# Varying an antibody against a bacterial DUF3846 protein

The surface we are looking at belongs to a bacterial DUF3846 domain-containing protein. It is a patch of strands and loops with helices at its border, where aromatic and aliphatic side chains lie among several aspartates. The binder that covered it was an antibody Fv, a pair of heavy and light variable domains.

The target sequence: MRVLVVEPERRPEVREIDDSLKVMQEIVGGLIQPIYPFDDPVALVCNDEGKLMNLPANRGLRDKDGQFYDIVSGTFFLCGAPADSDHFTSLTPEQIEQYQERFCTPEMFWGMDGRIVCLPLEVD

The starting antibody: VH: QITLKESGPTLVKPTQTLTLTCTFSGFSLDTPGVALSWIRQPPGKALEWLALIAVGDQKRNNPSLKSRLTVTKDTSKNQVVLTMTNMDPVDTATYYCARTRASRYFAYWGQGTLVTVSS VL: DIQMTQSPSSLSTSVGDRVTITCRASQGIGNGLAWYQQKPGKAPKLLIYEASRLQSGVASRFSGSGSGTDFTFTISSLQPEDVATYFCQQWRSSTFTFGQGTKLEIK

In silico complex, binder last:
Amino acid sequence: MRVLVVEPERRPEVREIDDSLKVMQEIVGGLIQPIYPFDDPVALVCNDEGKLMNLPANRGLRDKDGQFYDIVSGTFFLCGAPADSDHFTSLTPEQIEQYQERFCTPEMFWGMDGRIVCLPLEVD
Amino acid sequence: QITLKESGPTLVKPTQTLTLTCTFSGFSLDTPGVALSWIRQPPGKALEWLALIAVGDQKRNNPSLKSRLTVTKDTSKNQVVLTMTNMDPVDTATYYCARTRASRYFAYWGQGTLVTVSS
Amino acid sequence: DIQMTQSPSSLSTSVGDRVTITCRASQGIGNGLAWYQQKPGKAPKLLIYEASRLQSGVASRFSGSGSGTDFTFTISSLQPEDVATYFCQQWRSSTFTFGQGTKLEIK
Repeated sequence: MRVLVVEPERRPEVREIDDSLKVMQEIVGGLIQPIYPFDDPVALVCNDEGKLMNLPANRGLRDKDGQFYDIVSGTFFLCGAPADSDHFTSLTPEQIEQYQERFCTPEMFWGMDGRIVCLPLEVD
Repeated sequence: QITLKESGPTLVKPTQTLTLTCTFSGFSLDTPGVALSWIRQPPGKALEWLALIAVGDQKRNNPSLKSRLTVTKDTSKNQVVLTMTNMDPVDTATYYCARTRASRYFAYWGQGTLVTVSS
Repeated sequence: DIQMTQSPSSLSTSVGDRVTITCRASQGIGNGLAWYQQKPGKAPKLLIYEASRLQSGVASRFSGSGSGTDFTFTISSLQPEDVATYFCQQWRSSTFTFGQGTKLEIK
């Protein structure tokens, strides 16, 4: 299964993985939580307890006005989730290109005066 | 062929604990992306999602009810069990077992079981 | 927690009429909405997913549209067998919430 793995402070990496719970849990570092922040048939699979475990903030999720509505903690991966499928699938080549671009710039997050500040992290 | 069927008591007294069983066939809860949920519907009212169980014994409860709900599975029997403590007459509802496709919406439902909380 | 508000709560109309039901989300959910039909004493049946996509085996007179916060469900020509309660459900968040339903009846 071809997926896109996104680690904190790193660029996305295309990876071929087994369609198994063990491998998915190893990638996210615990129990998996799929969320669906996209209109495309793509799942974002992250750690179910990432915020409770104080895993590092990874990427922000933004609405159409550019406002954060969630921050994904820890390593996550993207995979296909077609509406007519009973299980996850590979990303298409088009999805890989699109989401590599979307997540290519790592982000840093700080708590400041009861709010969260997000800045792009320049990595080469 | 995917099937789901709810079973358990139809009458429960206030303060008692409700235990419902969903027996399923035609799929495995060991498939990533598959989740089995409990959903209830009071007579003439909206559906309310209660809890789910997924691959690797992963669980999520509705936050408004989380202290009252326990969901477990018995893989040897293809069963999922809902336990709900401190029942009250307002908990009178039809209880459904339902499965999502790719964890998004409920394509497969059991027929439901009416649980009355009275006297 | 995303609240789903349906309108109207009930509707009585004639066979052959166009039926329109709306659902509003308390915050943006993109296309993350489904529509269900429920007949008395029966489990819900999925009709529409991803706001506008027709589930396999569902009649083409049913349709859905909208995105973001405002969604519409339409029956182009009401049939007698369409008497039911219709409700929406959002799947964008980690909790699933349902609209309160619209009871559809024939005059």

All the structures were computed, so every effect on binding is a prediction, not a measurement. I will mark heavy-chain residues H: and light-chain residues L:, leaving target residues without a prefix. Numbering runs sequentially along each chain. Each trial made one change to the best design so far and was judged against it.

## Trial 1: L:N31Y

L:N31Y, in the CDR-L1 loop, was predicted to bind worse than the start. A small amide became a bulky aromatic ring, but neither version could be placed reliably on the target, so no contact explained the result.

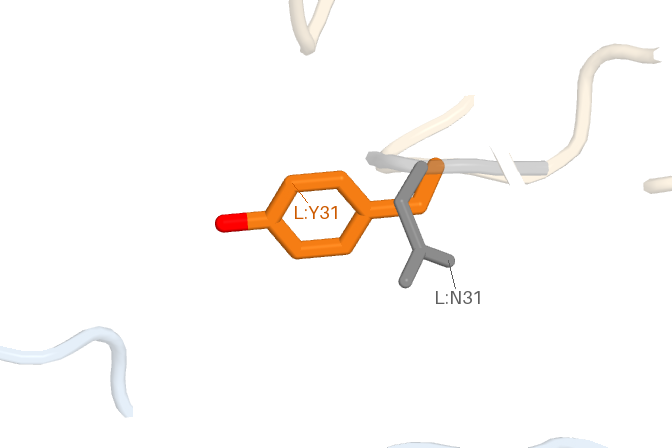
L:N31Y, old side chain gray and new orange, with the old binder laid onto the new pose and no target residue (blue in other close-ups) near enough to draw. Dashes in these pictures mark polar contacts in a single prediction; the text follows the consensus of the predictions, so the two can differ.

## Trial 2: H:A102Y

In CDR-H3, H:A102Y ranked lower than the start. Tyrosine needs much more room than alanine, though without a trustworthy pose I cannot say that crowding was the cause.

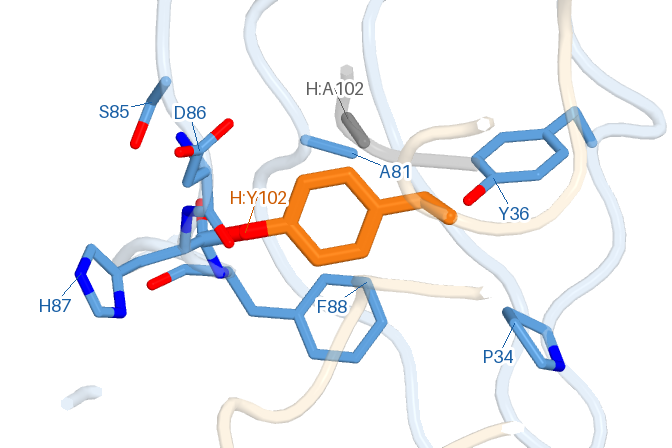
H:A102Y with nearby target residues, including Y36, D86 and F88.

## Trial 3: H:Y108L

H:Y108L, at the end of CDR-H3, lowered the ranking. Leucine kept a hydrophobic side chain while giving up the ring and hydroxyl. How the antibody sat on the target remained uncertain.

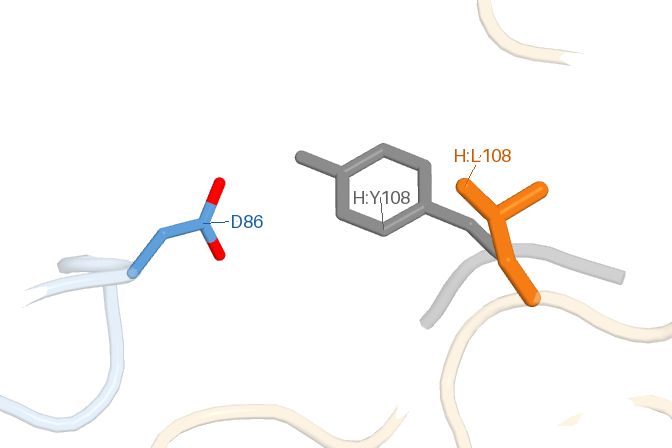
H:Y108L beside target D86.

## Trial 4: H:V55R

With H:V55R in CDR-H2, the antibody was predicted to bind worse. A compact hydrophobic residue became long and positively charged, and there were no dependable contacts to interpret.

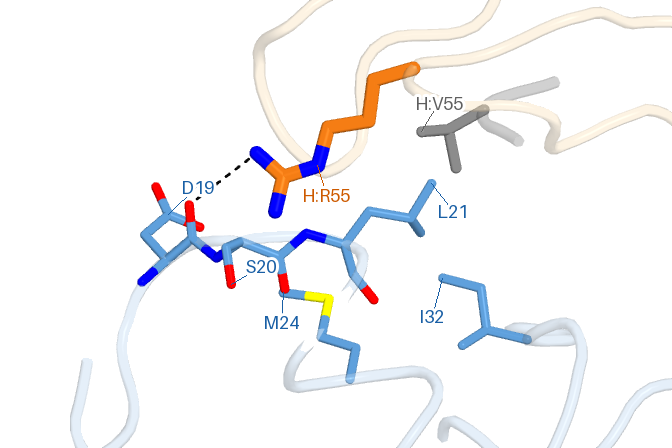
H:V55R with target residues including L21, M24 and I32.

## Trial 5: H:Y105P

The CDR-H3 change H:Y105P ranked lower. Proline restricts the backbone and may have distorted the loop, but the complex was too uncertain to show this.

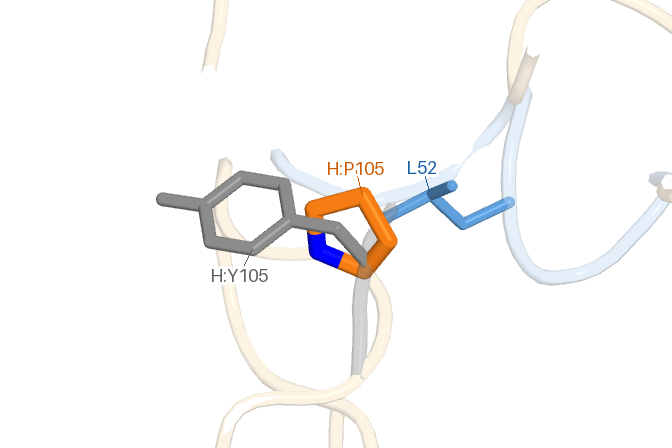
H:Y105P and target L52, with the old binder laid onto the new pose.

## Trial 6: H:R104Y

Next door, H:R104Y was predicted to bind worse. Trading a positive charge for an aromatic ring left the pose unresolved and the cause unknown. The start was still the best design so far.

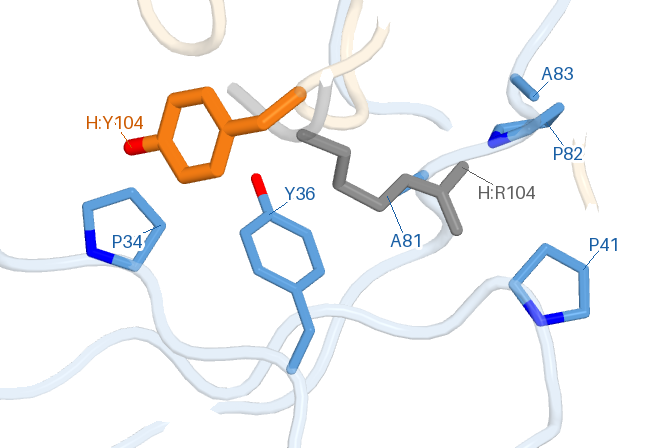
H:R104Y with target residues including Y36, A81, P82 and A83.

## Trial 7: L:S94R

L:S94R, in CDR-L3, ranked higher and was carried forward. With serine there had been no reliable pose, and with arginine there was one. L:R94 formed a salt bridge with target D70, hydrogen-bonded to Q33 and lay against I35.

Arginine probably suited this spot because its long stem can cover a hydrophobic residue while its charged tip reaches polar partners. It also came near the positive K51, but any repulsion was apparently outweighed.

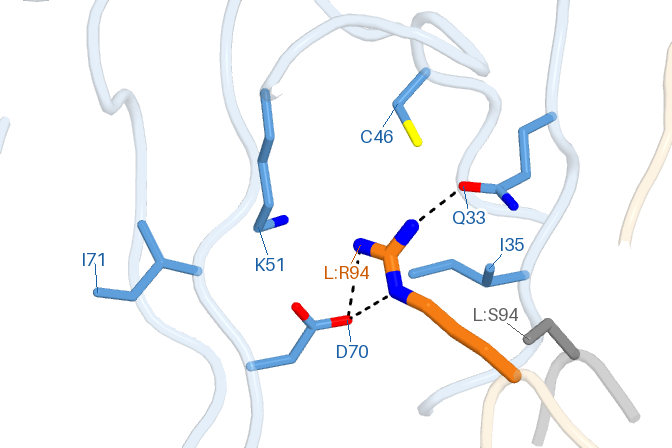
L:S94R with target residues including Q33, I35, K51 and D70.

## Trial 8: L:R92L

In the same loop, L:R92L was predicted to bind far worse. L:R92 had made a salt bridge with target D39, hydrogen-bonded to the backbone of Y36 and P37, and rested against P37 and F38. With leucine, the antibody no longer had a dependable pose. Leucine offers neither charge nor side-chain hydrogen bonds, which suggested that hydrophobic bulk alone was insufficient here.

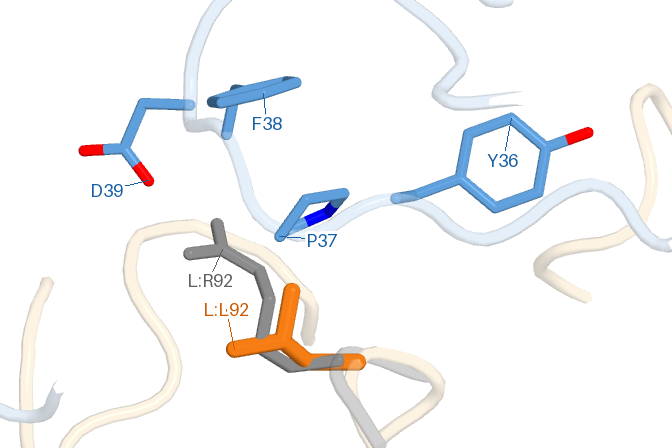
L:R92L with target Y36 through D39, the variant laid onto the earlier design's pose.

## Trial 9: H:S103G

H:S103G, in CDR-H3, ranked far higher and joined L:S94R in the best design so far. The serine had hydrogen-bonded to target Y36 and pressed against it, whereas glycine only grazed that residue. Elsewhere, the backbone of H:K59 gained a hydrogen bond to D48.

Why would giving up contact help so much? The contacts alone did not settle that. Glycine may have relieved crowding beside Y36, or allowed a loop shape that seated the rest of the antibody better.

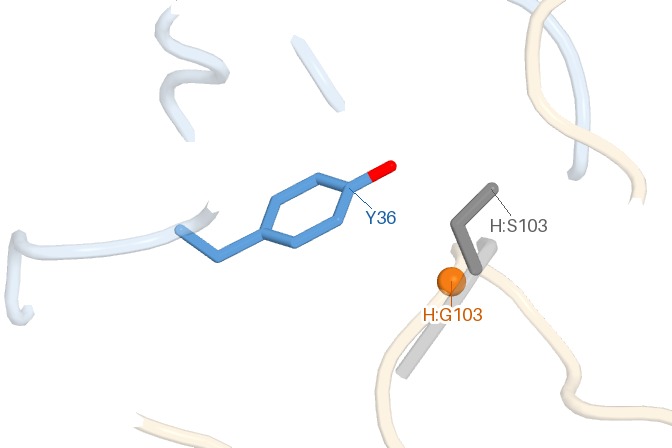
H:S103G beside target Y36.

## Trial 10: L:R92T

The variant carrying L:R92T ranked far lower. Where arginine had paired with target D39 and held the neighbouring backbone, threonine left no credible placement. Threonine can form hydrogen bonds, but it presumably lacked the reach and charge for this job.

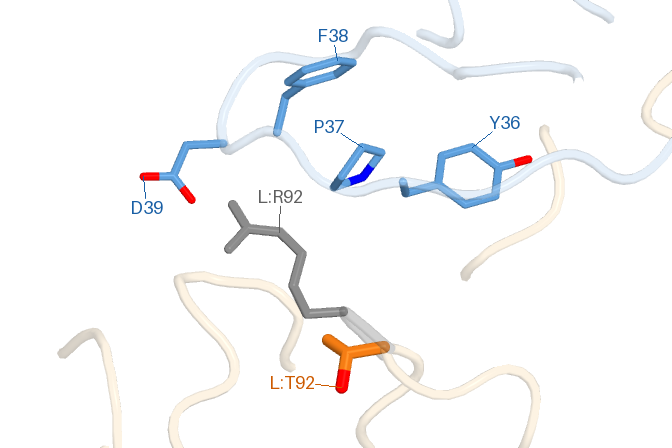
L:R92T with target Y36, P37, F38 and D39.

## Trial 11: L:N31D

L:N31D was predicted to bind far worse. This CDR-L1 asparagine had nestled against target D39, with hydrogen bonding that involved both its own backbone and the target's. With aspartate, the pose became uncertain. The two side chains are nearly the same size, so the likely trouble was a negative charge beside D39, together with the loss of the amide donor.

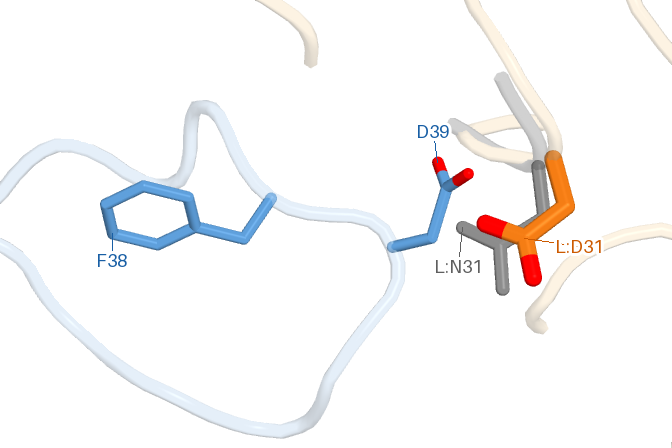
L:N31D beside target F38 and D39.

## Trial 12: H:G33A

In CDR-H1, H:G33A was predicted to bind better. Glycine had only brushed target D86 and F88, while alanine packed against F88. A methyl group meeting an aromatic ring plausibly supplied the gain, even though H:V55 lost its contact with I32. The best design so far now carried L:S94R, H:S103G and H:G33A.

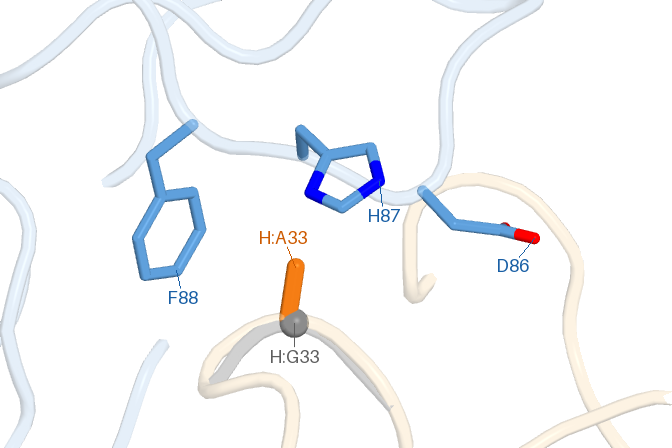
H:G33A with target D86, H87 and F88.

## Trial 13: H:Y105I

H:Y105I left the ranking about the same and was not kept. In CDR-H3, tyrosine had scarcely reached target A83, and isoleucine sat against it. H:R101 gained contact with D84, while H:T31 and the backbone of H:A102 hydrogen-bonded to the backbone of D86 and S85, respectively.

However, H:K59 lost its bond to D48, and H:R60 came away from Q33. Gains on one part of the target may have offset losses on another.

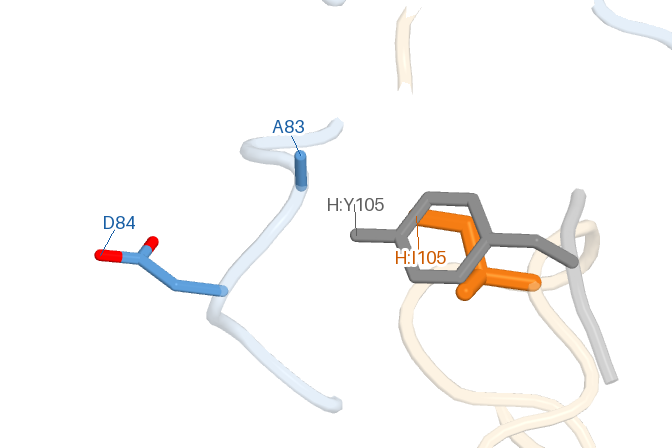
H:Y105I beside target A83 and D84.

## Trial 14: L:W91Y

L:W91Y, in CDR-L3, ranked far lower. Tryptophan had leaned on target Y36, but tyrosine found no lasting contact with the target. H:R60 also left Q33, although H:R101 gained contact with D84. Swapping aromatic residues can look conservative, yet the larger indole seemed necessary to reach Y36.

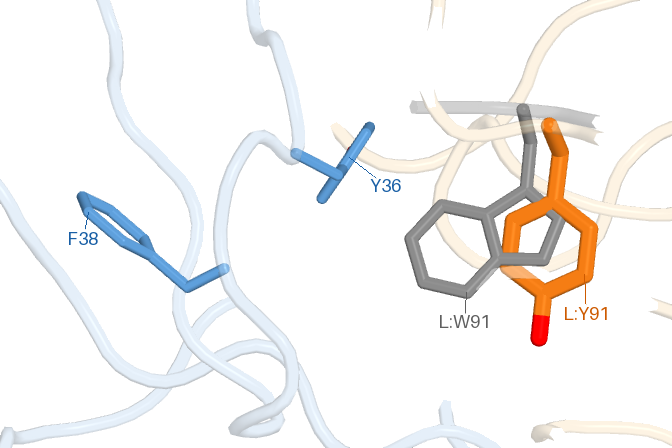
L:W91Y with target Y36 and F38.

## Trial 15: L:R92Y

With L:R92Y, predicted binding was far worse. Arginine had engaged target P37, F38 and D39. In a shifted pose, tyrosine instead lay against I35, L61 and Y69 and hydrogen-bonded to D70. H:Q58 moved its packing from I32 to L31, and H:R101 settled against A83 and D84, while the contacts of H:K59 with D48 and H:R60 with Q33 disappeared.

The new contacts evidently did not compensate. Leucine, threonine and tyrosine all lack a positive charge to pair with D39, which was the simplest shared explanation.

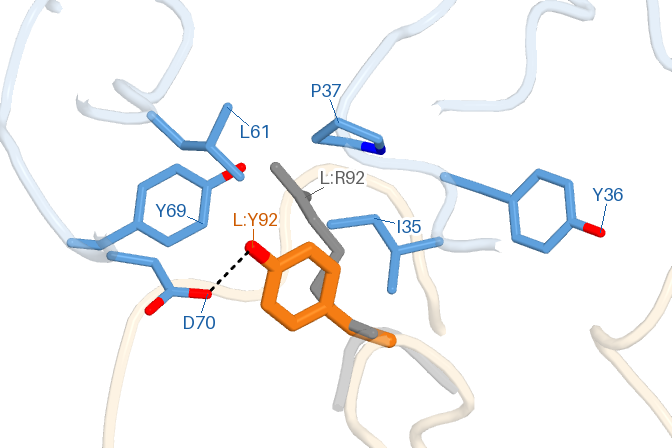
L:R92Y with target residues including I35, L61, Y69 and D70, the old binder laid onto the new pose.

## Trial 16: L:G30R

The CDR-L1 change L:G30R ranked far lower. Glycine had made only glancing contact with target D39. Arginine packed against it without forming a salt bridge, and came near the target's own R102, where repulsion may have contributed. L:R92 gained a hydrogen bond to the backbone of F38, but L:R94 lost its packing against D70 and H:K59 its bond to D48.

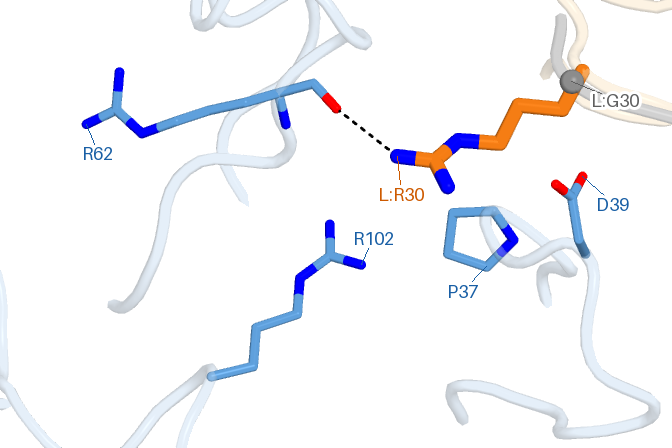
L:G30R with target P37, D39, R62 and R102.

## Trial 17: L:G30L

L:G30L was predicted to bind far worse. Leucine covered target F38 and D39, where glycine had hardly touched D39, and L:R92 lost both its F38 packing and its D39 salt bridge. The bond from H:K59 to D48 also went, and new heavy-chain contacts with L31, D84 and D86 did not make up the difference.

Since charged and neutral replacements both fared badly, repulsion could not be the whole story. Glycine's small size or backbone freedom probably mattered here.

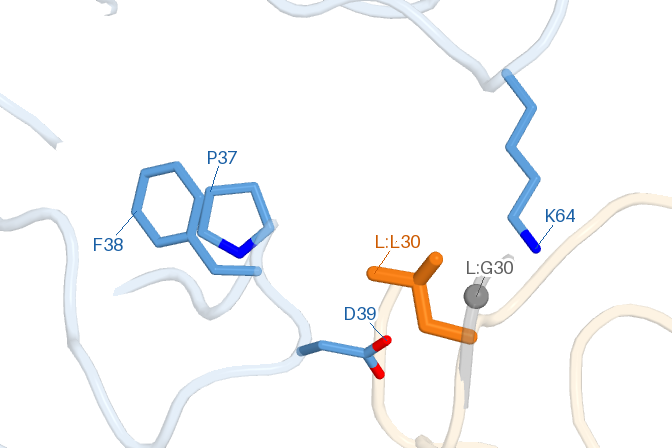
L:G30L with target P37, F38, D39 and K64.

## The design with L:S94R, H:S103G and H:G33A

The best design overall came from trial 12. It ranked far higher than the start, and its interface was modelled with confidence.

Its sequence: VH: QITLKESGPTLVKPTQTLTLTCTFSGFSLDTPAVALSWIRQPPGKALEWLALIAVGDQKRNNPSLKSRLTVTKDTSKNQVVLTMTNMDPVDTATYYCARTRAGRYFAYWGQGTLVTVSS VL: DIQMTQSPSSLSTSVGDRVTITCRASQGIGNGLAWYQQKPGKAPKLLIYEASRLQSGVASRFSGSGSGTDFTFTISSLQPEDVATYFCQQWRSRTFTFGQGTKLEIK

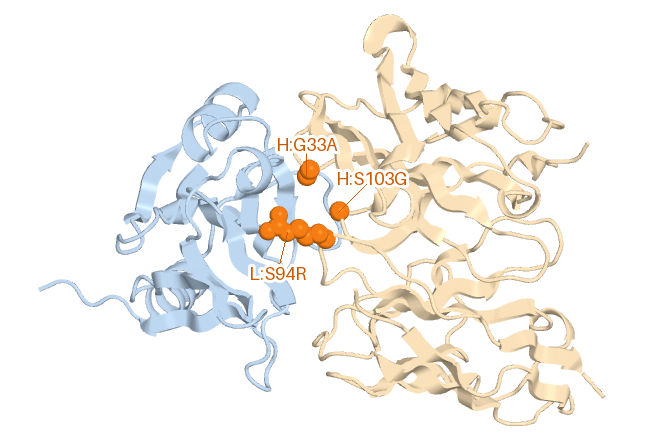
The whole complex, target pale blue and antibody pale orange, with the side chains changed by L:S94R, H:S103G and H:G33A as orange spheres.

So what did this target want from a binder? On the light chain, the predictions favored long, positive side chains facing aspartates, with L:R92 at D39 and L:R94 at D70, each adding packing and hydrogen bonding. They also favored the broad ring of L:W91 against Y36, the neutral amide of L:N31 beside D39, and glycine at L:30.

On the heavy chain, they favored small residues: glycine at H:103 beside Y36, and alanine at H:33 against F88. The final model also placed H:P32 against M24 and F88, H:V55 against L21, H:A102 against A83 and H:R104 against Y36, with a salt bridge from H:R99 to D86, though no trial isolated the worth of those contacts.

The predictions argued against removing the charge at L:92, shrinking the ring at L:91, putting an acid at L:31 or adding bulk at L:30. Above all, they favored preserving the light chain's hold on the target loop from Y36 to D39, even when a change offered fresh contacts elsewhere.